The binder covers a patch of azurin formed mostly by loops, where methionines and aromatic rings make a largely nonpolar surface edged with lysines. It is an 82-residue minibinder that lays a four-stranded sheet across this patch.

Target sequence: MKHIKSRSILGMLALSLLFIVSCGNDKNATTNENIPTVDELESLSKQDTIRVTLNSNDKMQFDKSEITVFEGQTVILTLHHTGTMTLSAMGHNFVLLTKGTAISDFTKQALKAKDNAYIPTDEKNVIAYTGLIGGGESVSVTFKAPEKGIYDFLCSFPGHYSIMKGKFNVN

Starting binder: MYEEFKRLLRRLLRKHEGEPPSSFYFYVEIDGEEYEVFAFYNERKDVFYVVFERDGEGRLEEYSAREFYEEFYDYVKEYLED

The predicted pose of the binder on its target:
Amino acid sequence: MKHIKSRSILGMLALSLLFIVSCGNDKNATTNENIPTVDELESLSKQDTIRVTLNSNDKMQFDKSEITVFEGQTVILTLHHTGTMTLSAMGHNFVLLTKGTAISDFTKQALKAKDNAYIPTDEKNVIAYTGLIGGGESVSVTFKAPEKGIYDFLCSFPGHYSIMKGKFNVN
Amino acid sequence: MYEEFKRLLRRLLRKHEGEPPSSFYFYVEIDGEEYEVFAFYNERKDVFYVVFERDGEGRLEEYSAREFYEEFYDYVKEYLED
């Protein structure tokens, strides 16, 4: 493990931190297009099957940090990789964890599961997952919404989970 | 040394083609705090996507390959050795 003096890195991270810090807790910032309106939630709750589209890209981004489904629904989640990088260089999946799963423990085990698309072979902490995809590809998984609660989802590709993560709400 | 870096990088990427990812993984210390770093090379754009991770939270920065070389070569040169 190597360490460097922080001067040049500090300069770059300090500028980046200024961007992060200026991203305020503005209550007027309710225009997140990835969050359904109240009317949209009511309409979605009446469906037996809910279809969720999740986009990912070459910059390690999901287009949603929050997904909402309703107890009793069948969920069809489709993951798209809108980028051009290969699976081996920038692969993405969708992994839905059980409530209370310690993400750090899960991801350490996931790193060891290279031969299983970074899904641990003991899947007791995984409700649903897709395989890995590369740029221009898509994959779907169908599963029953688990019991009401808040769950974590992430990409388990090495180094991705600390950015590519979000909340999966079952209302 | 930058042209040599680029040659070695292309060799490394070909070695791992069709394999699980060829990402650089190392630690840096910034202002007394240690970060885990993951770097992913986009060959077509000639840029690195660099994730600085601490306490399970990550921040992505984009570097040109030259910027990455200037800042991080000393951390990754062992990956590039035969």

Every structure and effect described here is a model's prediction, untested by experiment.

The first candidate is F40M/R59S. Binder Phe40, on strand 2, sits among target Met60, Met90, Phe157, Gly159 and His160, while binder Arg59 grazes target Ile163. Should these substitutions be made, recognition is predicted to deteriorate. Met40 keeps only the methionines, suggesting that a flexible chain fills this site less well than a ring, although Ser59 may share the blame.

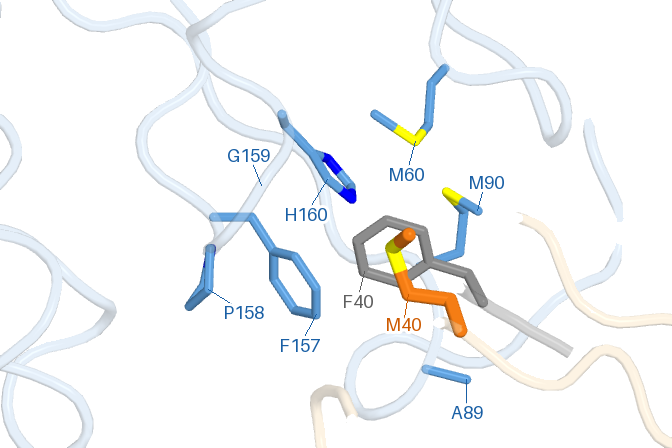
F40M near target Met60, Met90 and Phe157, with the old side chain gray, the new one orange and target residues blue. Dashes in these pictures mark polar contacts in a single prediction; a bond that most other predictions lack is treated as absent in the text.

P20W replaces a binder loop proline that rests on target Tyr118. This variant is predicted to bind no differently from the starting sequence, which remains the working design. Trp20 also reaches target Lys114, apparently to little benefit.

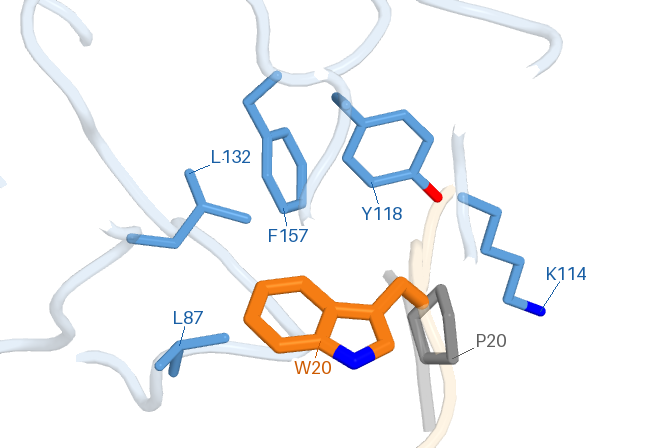
P20W near target Lys114, Tyr118 and Phe157.

H16Y alters a histidine in binder helix 1 that brushes target Ser88. The computed effect on binding is neutral. The binder shifts and Tyr16 finds no lasting partner, so the original contact probably matters little.

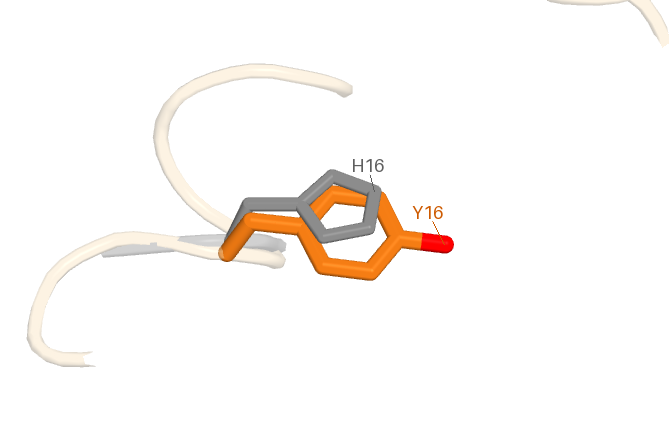
H16Y, with the old binder laid onto the new pose and no target residue close enough to draw.

The binder is next changed by V51H/L60W. Its Val51 lies against target Met60 and Ile163, and its Leu60 also meets Met60. What follows is a large predicted impairment. No reliable bound arrangement emerges; a polar histidine on a nonpolar surface, the bulk of tryptophan, or both could be responsible.

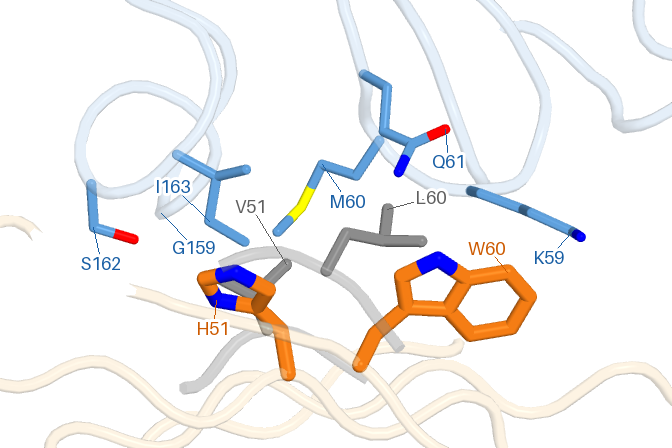
V51H/L60W near target Lys59, Met60 and Ile163.

F40Y/F52Y adds hydroxyls to binder Phe40, in its methionine-lined site, and Phe52, which has no steady target contact. With this pair, the binder is expected to bind more tightly, and it becomes the working design. Tyr40 retains most of the ring's packing and hydrogen bonds to the backbone of target Pro158. That bond is a plausible source of the gain, though Tyr52 may contribute. Elsewhere, binder Leu60 now reaches target Lys59, and binder Arg44 bonds to target Thr84.

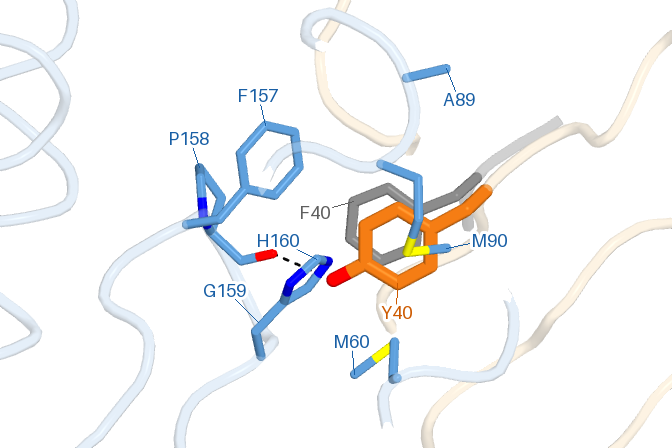
F40Y near target Met60, Met90 and Pro158.

L60V shortens the binder's strand 4 leucine, which touches target Lys59 and Met60. Grafting it onto the working design loosens the predicted grip. Val60 keeps Met60 but trades Lys59 for Ile163, so reaching the lysine may matter.

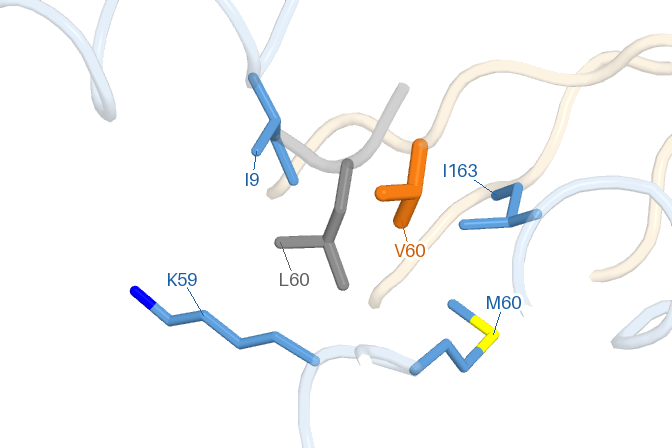
L60V near target Lys59, Met60 and Ile163.

In S22L/K77E, binder Ser22 starts against target Phe157, while binder Lys77, on helix 2, has no stable partner on the target. Should both be changed, modelled recognition will deteriorate. Leu22 makes a backbone-to-backbone hydrogen bond with target Ser88, and the binder moves, bringing its Pro21 onto target Tyr118 and Phe157. These gains do not explain the loss.

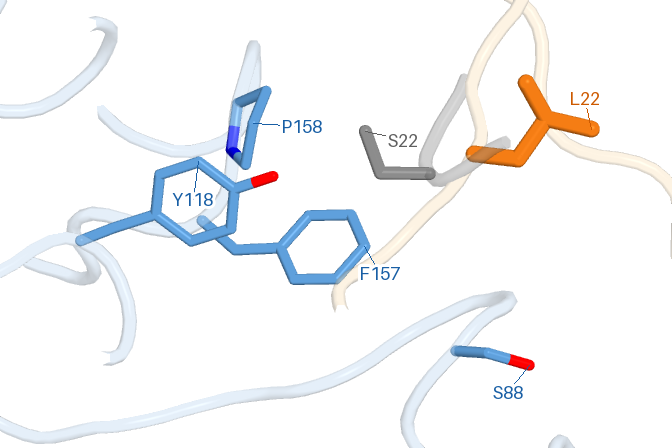
S22L near target Ser88, Tyr118 and Phe157.

P20S/F38L replaces binder Pro20, now skimming target Ser88 and Lys114, and binder Phe38, which covers target Pro158 and Gly159. This variant is a weaker predicted binder than the working design. In a shifted pose, Ser20 hydrogen bonds to target Tyr118, while Leu38 hardly reaches the ring's former partners. A floppier loop or thinner packing could account for the decline.

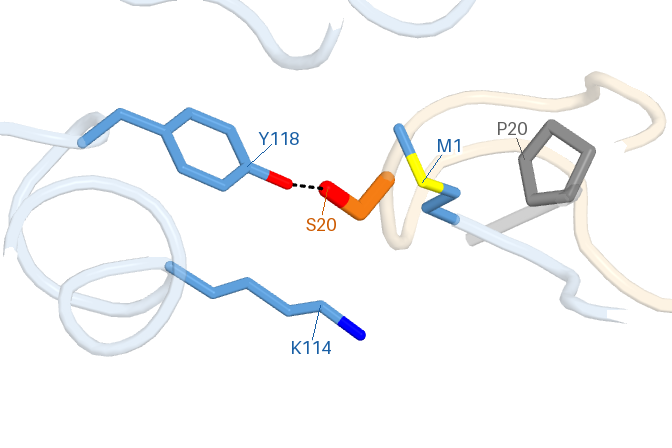
P20S near target Lys114 and Tyr118, with the old binder laid onto the new pose.

E62Y/Y63I changes binder Glu62, which forms a salt bridge with target Lys59, and its noncontacting neighbor Tyr63. The computed effect is strongly unfavorable. Tyr62 only grazes the lysine, the binder shifts, and its Gly58 loses a backbone hydrogen bond to target Ser162. The charge pair may help hold strand 4 in place.

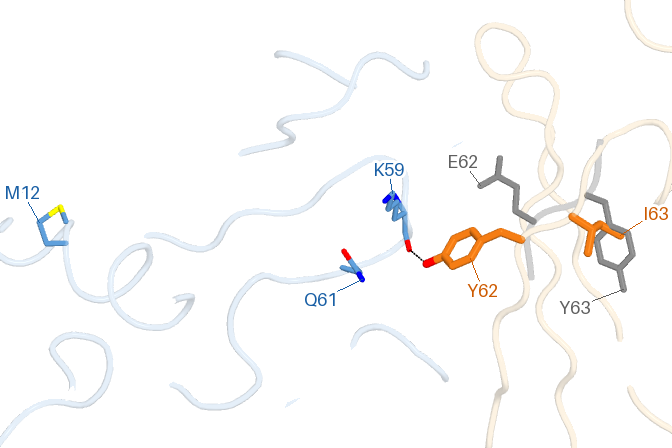
E62Y/Y63I near target Met12, Lys59 and Gln61.

The binder is then changed by M1S/S22L/K77E, where only Ser22 has a steady partner, target Phe157. What follows for predicted binding is impairment. Leu22 again bonds through its backbone to target Ser88 in a displaced pose, and Ser1 offers no evident rescue.

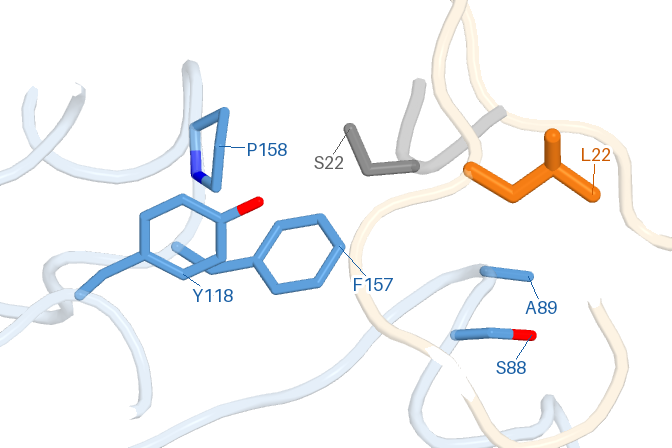
S22L near target Ser88, Ala89 and Phe157.

K77E alone reverses a binder charge that makes no steady target contact. With it, the binder is expected to bind about as tightly. The pose moves and Glu77 stays unengaged, so this substitution by itself seems not to explain the earlier losses.

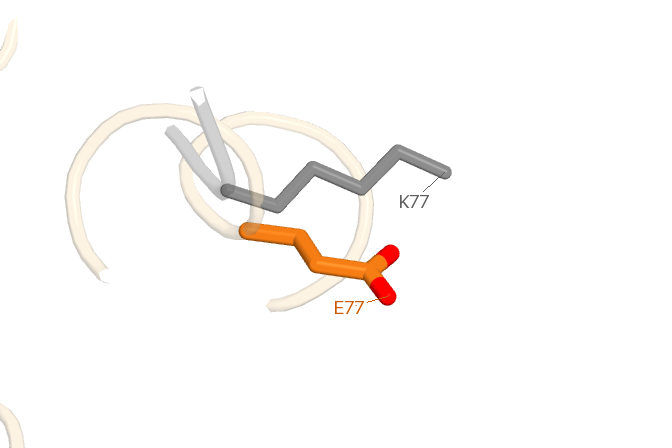
K77E, with no target residue close enough to draw.

Y40F/F72Y removes the hydroxyl from binder Tyr40, which bonds to target Pro158, and adds one to the binder's noncontacting Phe72. Grafting the pair onto the working design loosens its modelled grip. Phe40 still meets the methionines but cannot make that bond. Since binder Tyr52 remains, this strengthens the case for the Tyr40 hydroxyl without isolating it.

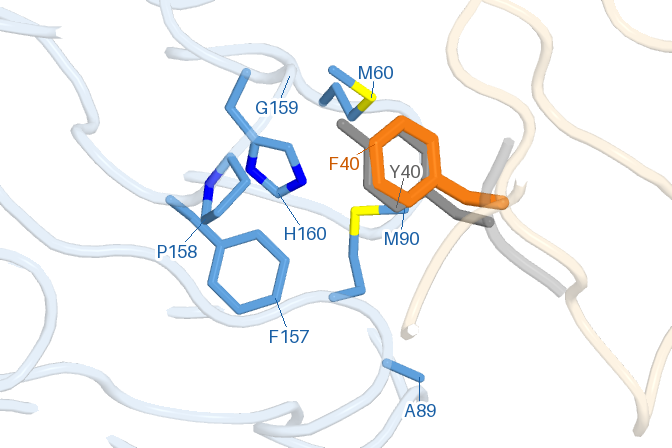
Y40F near target Met60, Met90 and Pro158.

Y40G/Y63F strips the whole side chain from binder Tyr40, nestled against target Met60, Met90, Phe157 and His160, and trims the binder's unengaged Tyr63. Should this be done, predicted recognition will deteriorate sharply. The binder can no longer be placed with confidence, most likely because glycine leaves the aromatic site empty and supports a strand poorly.

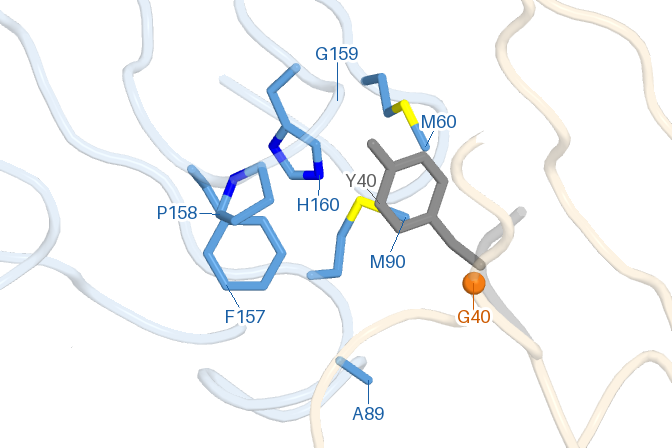
Y40G near target Met60, Phe157 and His160.

L12W/V28T/L80F alters binder helix 1, strand 1 and helix 2, at positions with no steady target contact. This variant is a stronger predicted binder and becomes the working design. The new side chains do not engage the target either, but binder Pro20 gains packing with target Leu87 and a backbone hydrogen bond to Tyr118, while binder Pro21 settles on target Phe157. Internal repacking may reposition the loop, though no single substitution can be credited.

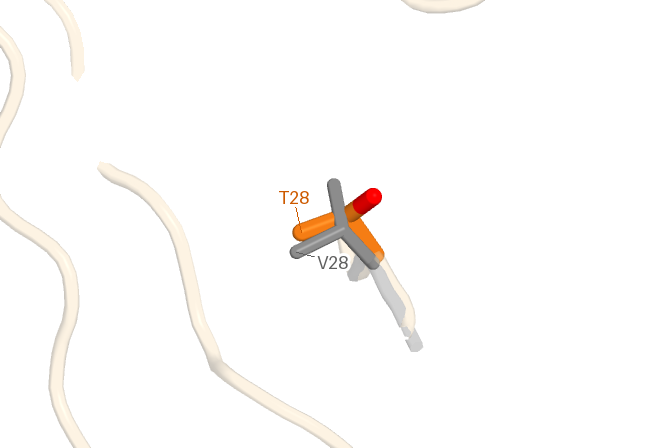
V28T, with the old binder laid onto the new pose and no target residue close enough to draw.

In E17A/Y49F/S64I, binder Glu17 initially brushes target Thr86 and Ser88, binder Tyr49 lies against target Asp58, Lys59 and Met85, and binder Ser64 has no regular partner. The computed effect is strongly unfavorable. Phe49 keeps only Met85, the pose shifts, and the salt bridges from binder Glu57 and Glu62 to target Lys165 and Lys59 disappear. The tyrosine hydroxyl may suit this charged rim, but the other substitutions could also matter.

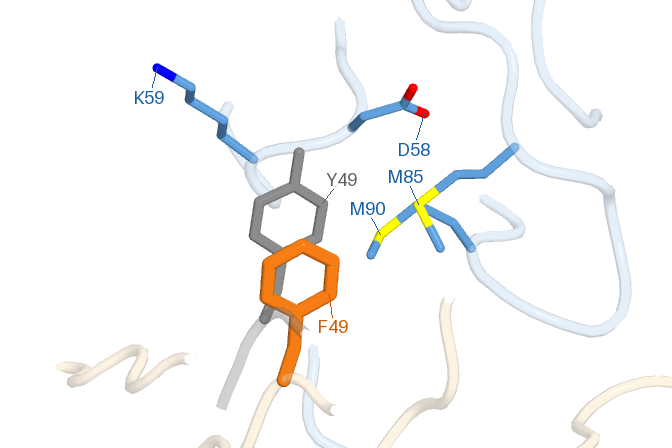
Y49F near target Asp58, Lys59 and Met85.

The binder is now changed by S22L alone. In the current working design, its Ser22 already touches target Ser88 and shares a backbone hydrogen bond with it. What follows is a predicted enhancement, and the substitution is kept. Leu22 preserves those contacts and adds packing against target Ala89. Earlier candidates with this leucine shifted the pose and fared worse, so its value seems to depend on context, perhaps an already positioned loop or the absence of K77E.

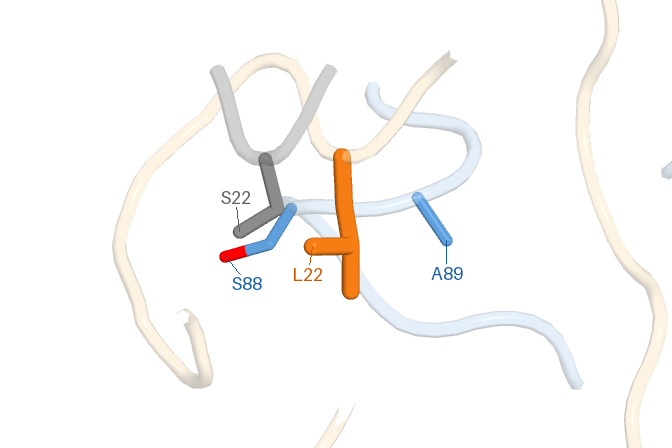
S22L near target Ser88 and Ala89.

F38T/R44N replaces binder Phe38, lying over target Pro158 and Gly159, and binder Arg44, now only lightly touching target Thr84. With these substitutions, the binder is expected to bind about as tightly, and the working design stands. Thr38 gives up most of the packing, while Asn44 hydrogen bonds to Thr84. Either the effects cancel or the ring is dispensable.

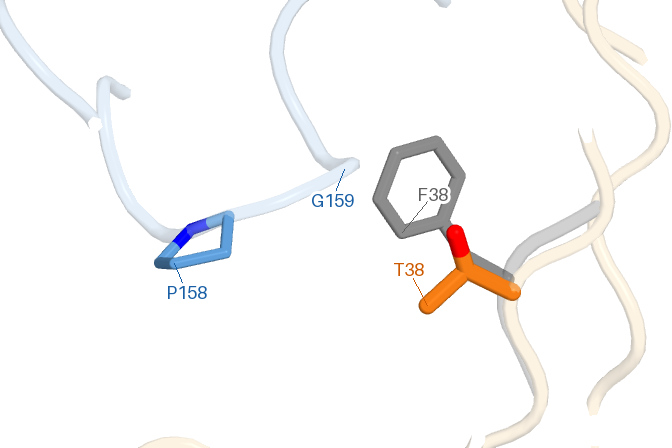
F38T near target Pro158 and Gly159.

L60Y enlarges the binder leucine that meets target Lys59 and Met60. Grafting it onto the working design leaves the predicted grip essentially unchanged, and it is not kept. Tyr60 holds those partners and adds target Ile163. Taken with valine's result, this suggests that keeping Lys59 matters more than gaining Ile163.

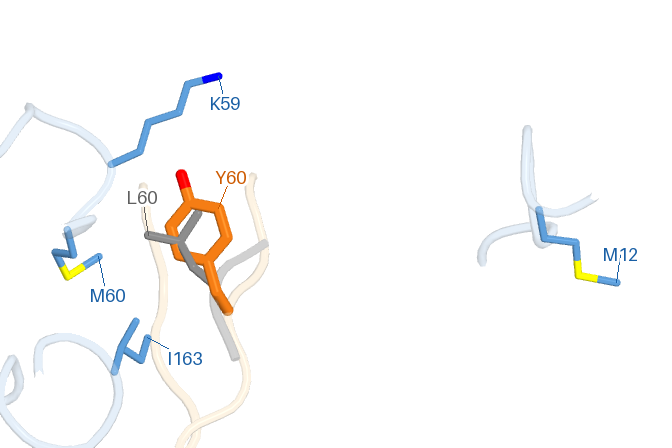
L60Y near target Lys59, Met60 and Ile163.

The best design overall carries L12W/S22L/V28T/F40Y/F52Y/L80F. It is predicted to bind far better than the start, with a confidently modelled interface.

Final binder: MYEEFKRLLRRWLRKHEGEPPLSFYFYTEIDGEEYEVFAYYNERKDVFYVVYERDGEGRLEEYSAREFYEEFYDYVKEYFED

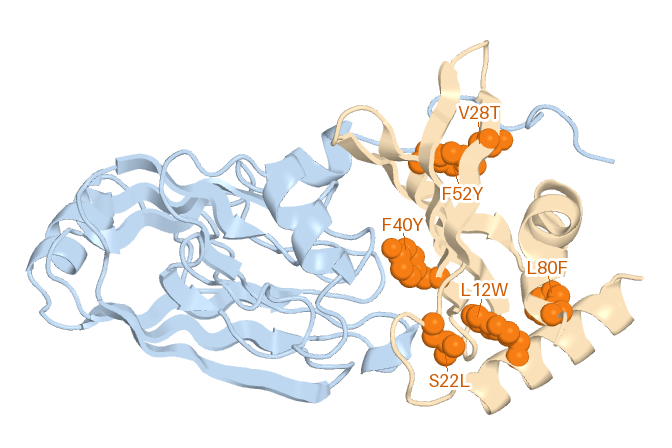
The whole final complex, with the target pale blue, the binder pale orange and side chains that differ from the start as orange spheres.

Against this target, the predictions favor an aromatic ring at binder position 40, preferably a tyrosine that can pack among the target's methionines and bond to its Pro158 backbone. Nearby, the favored designs keep a small nonpolar residue at binder position 51 and leucine or tyrosine at 60. At the rim, they retain binder Tyr49, with glutamates at 57 and 62 facing target Lys165 and Lys59. In the binder loop, prolines at 20 and 21 serve well, and leucine at 22 helps once L12W/V28T/L80F is present.

The predictions argue against shortening binder residue 60 and, with less certainty because the substitutions came in groups, against removing the ring at 40, pairing a polar residue at 51 with tryptophan at 60, or stripping polar groups from the rim. Extra contacts alone do not ensure better predicted binding, and they seem most useful when the existing anchors stay in place.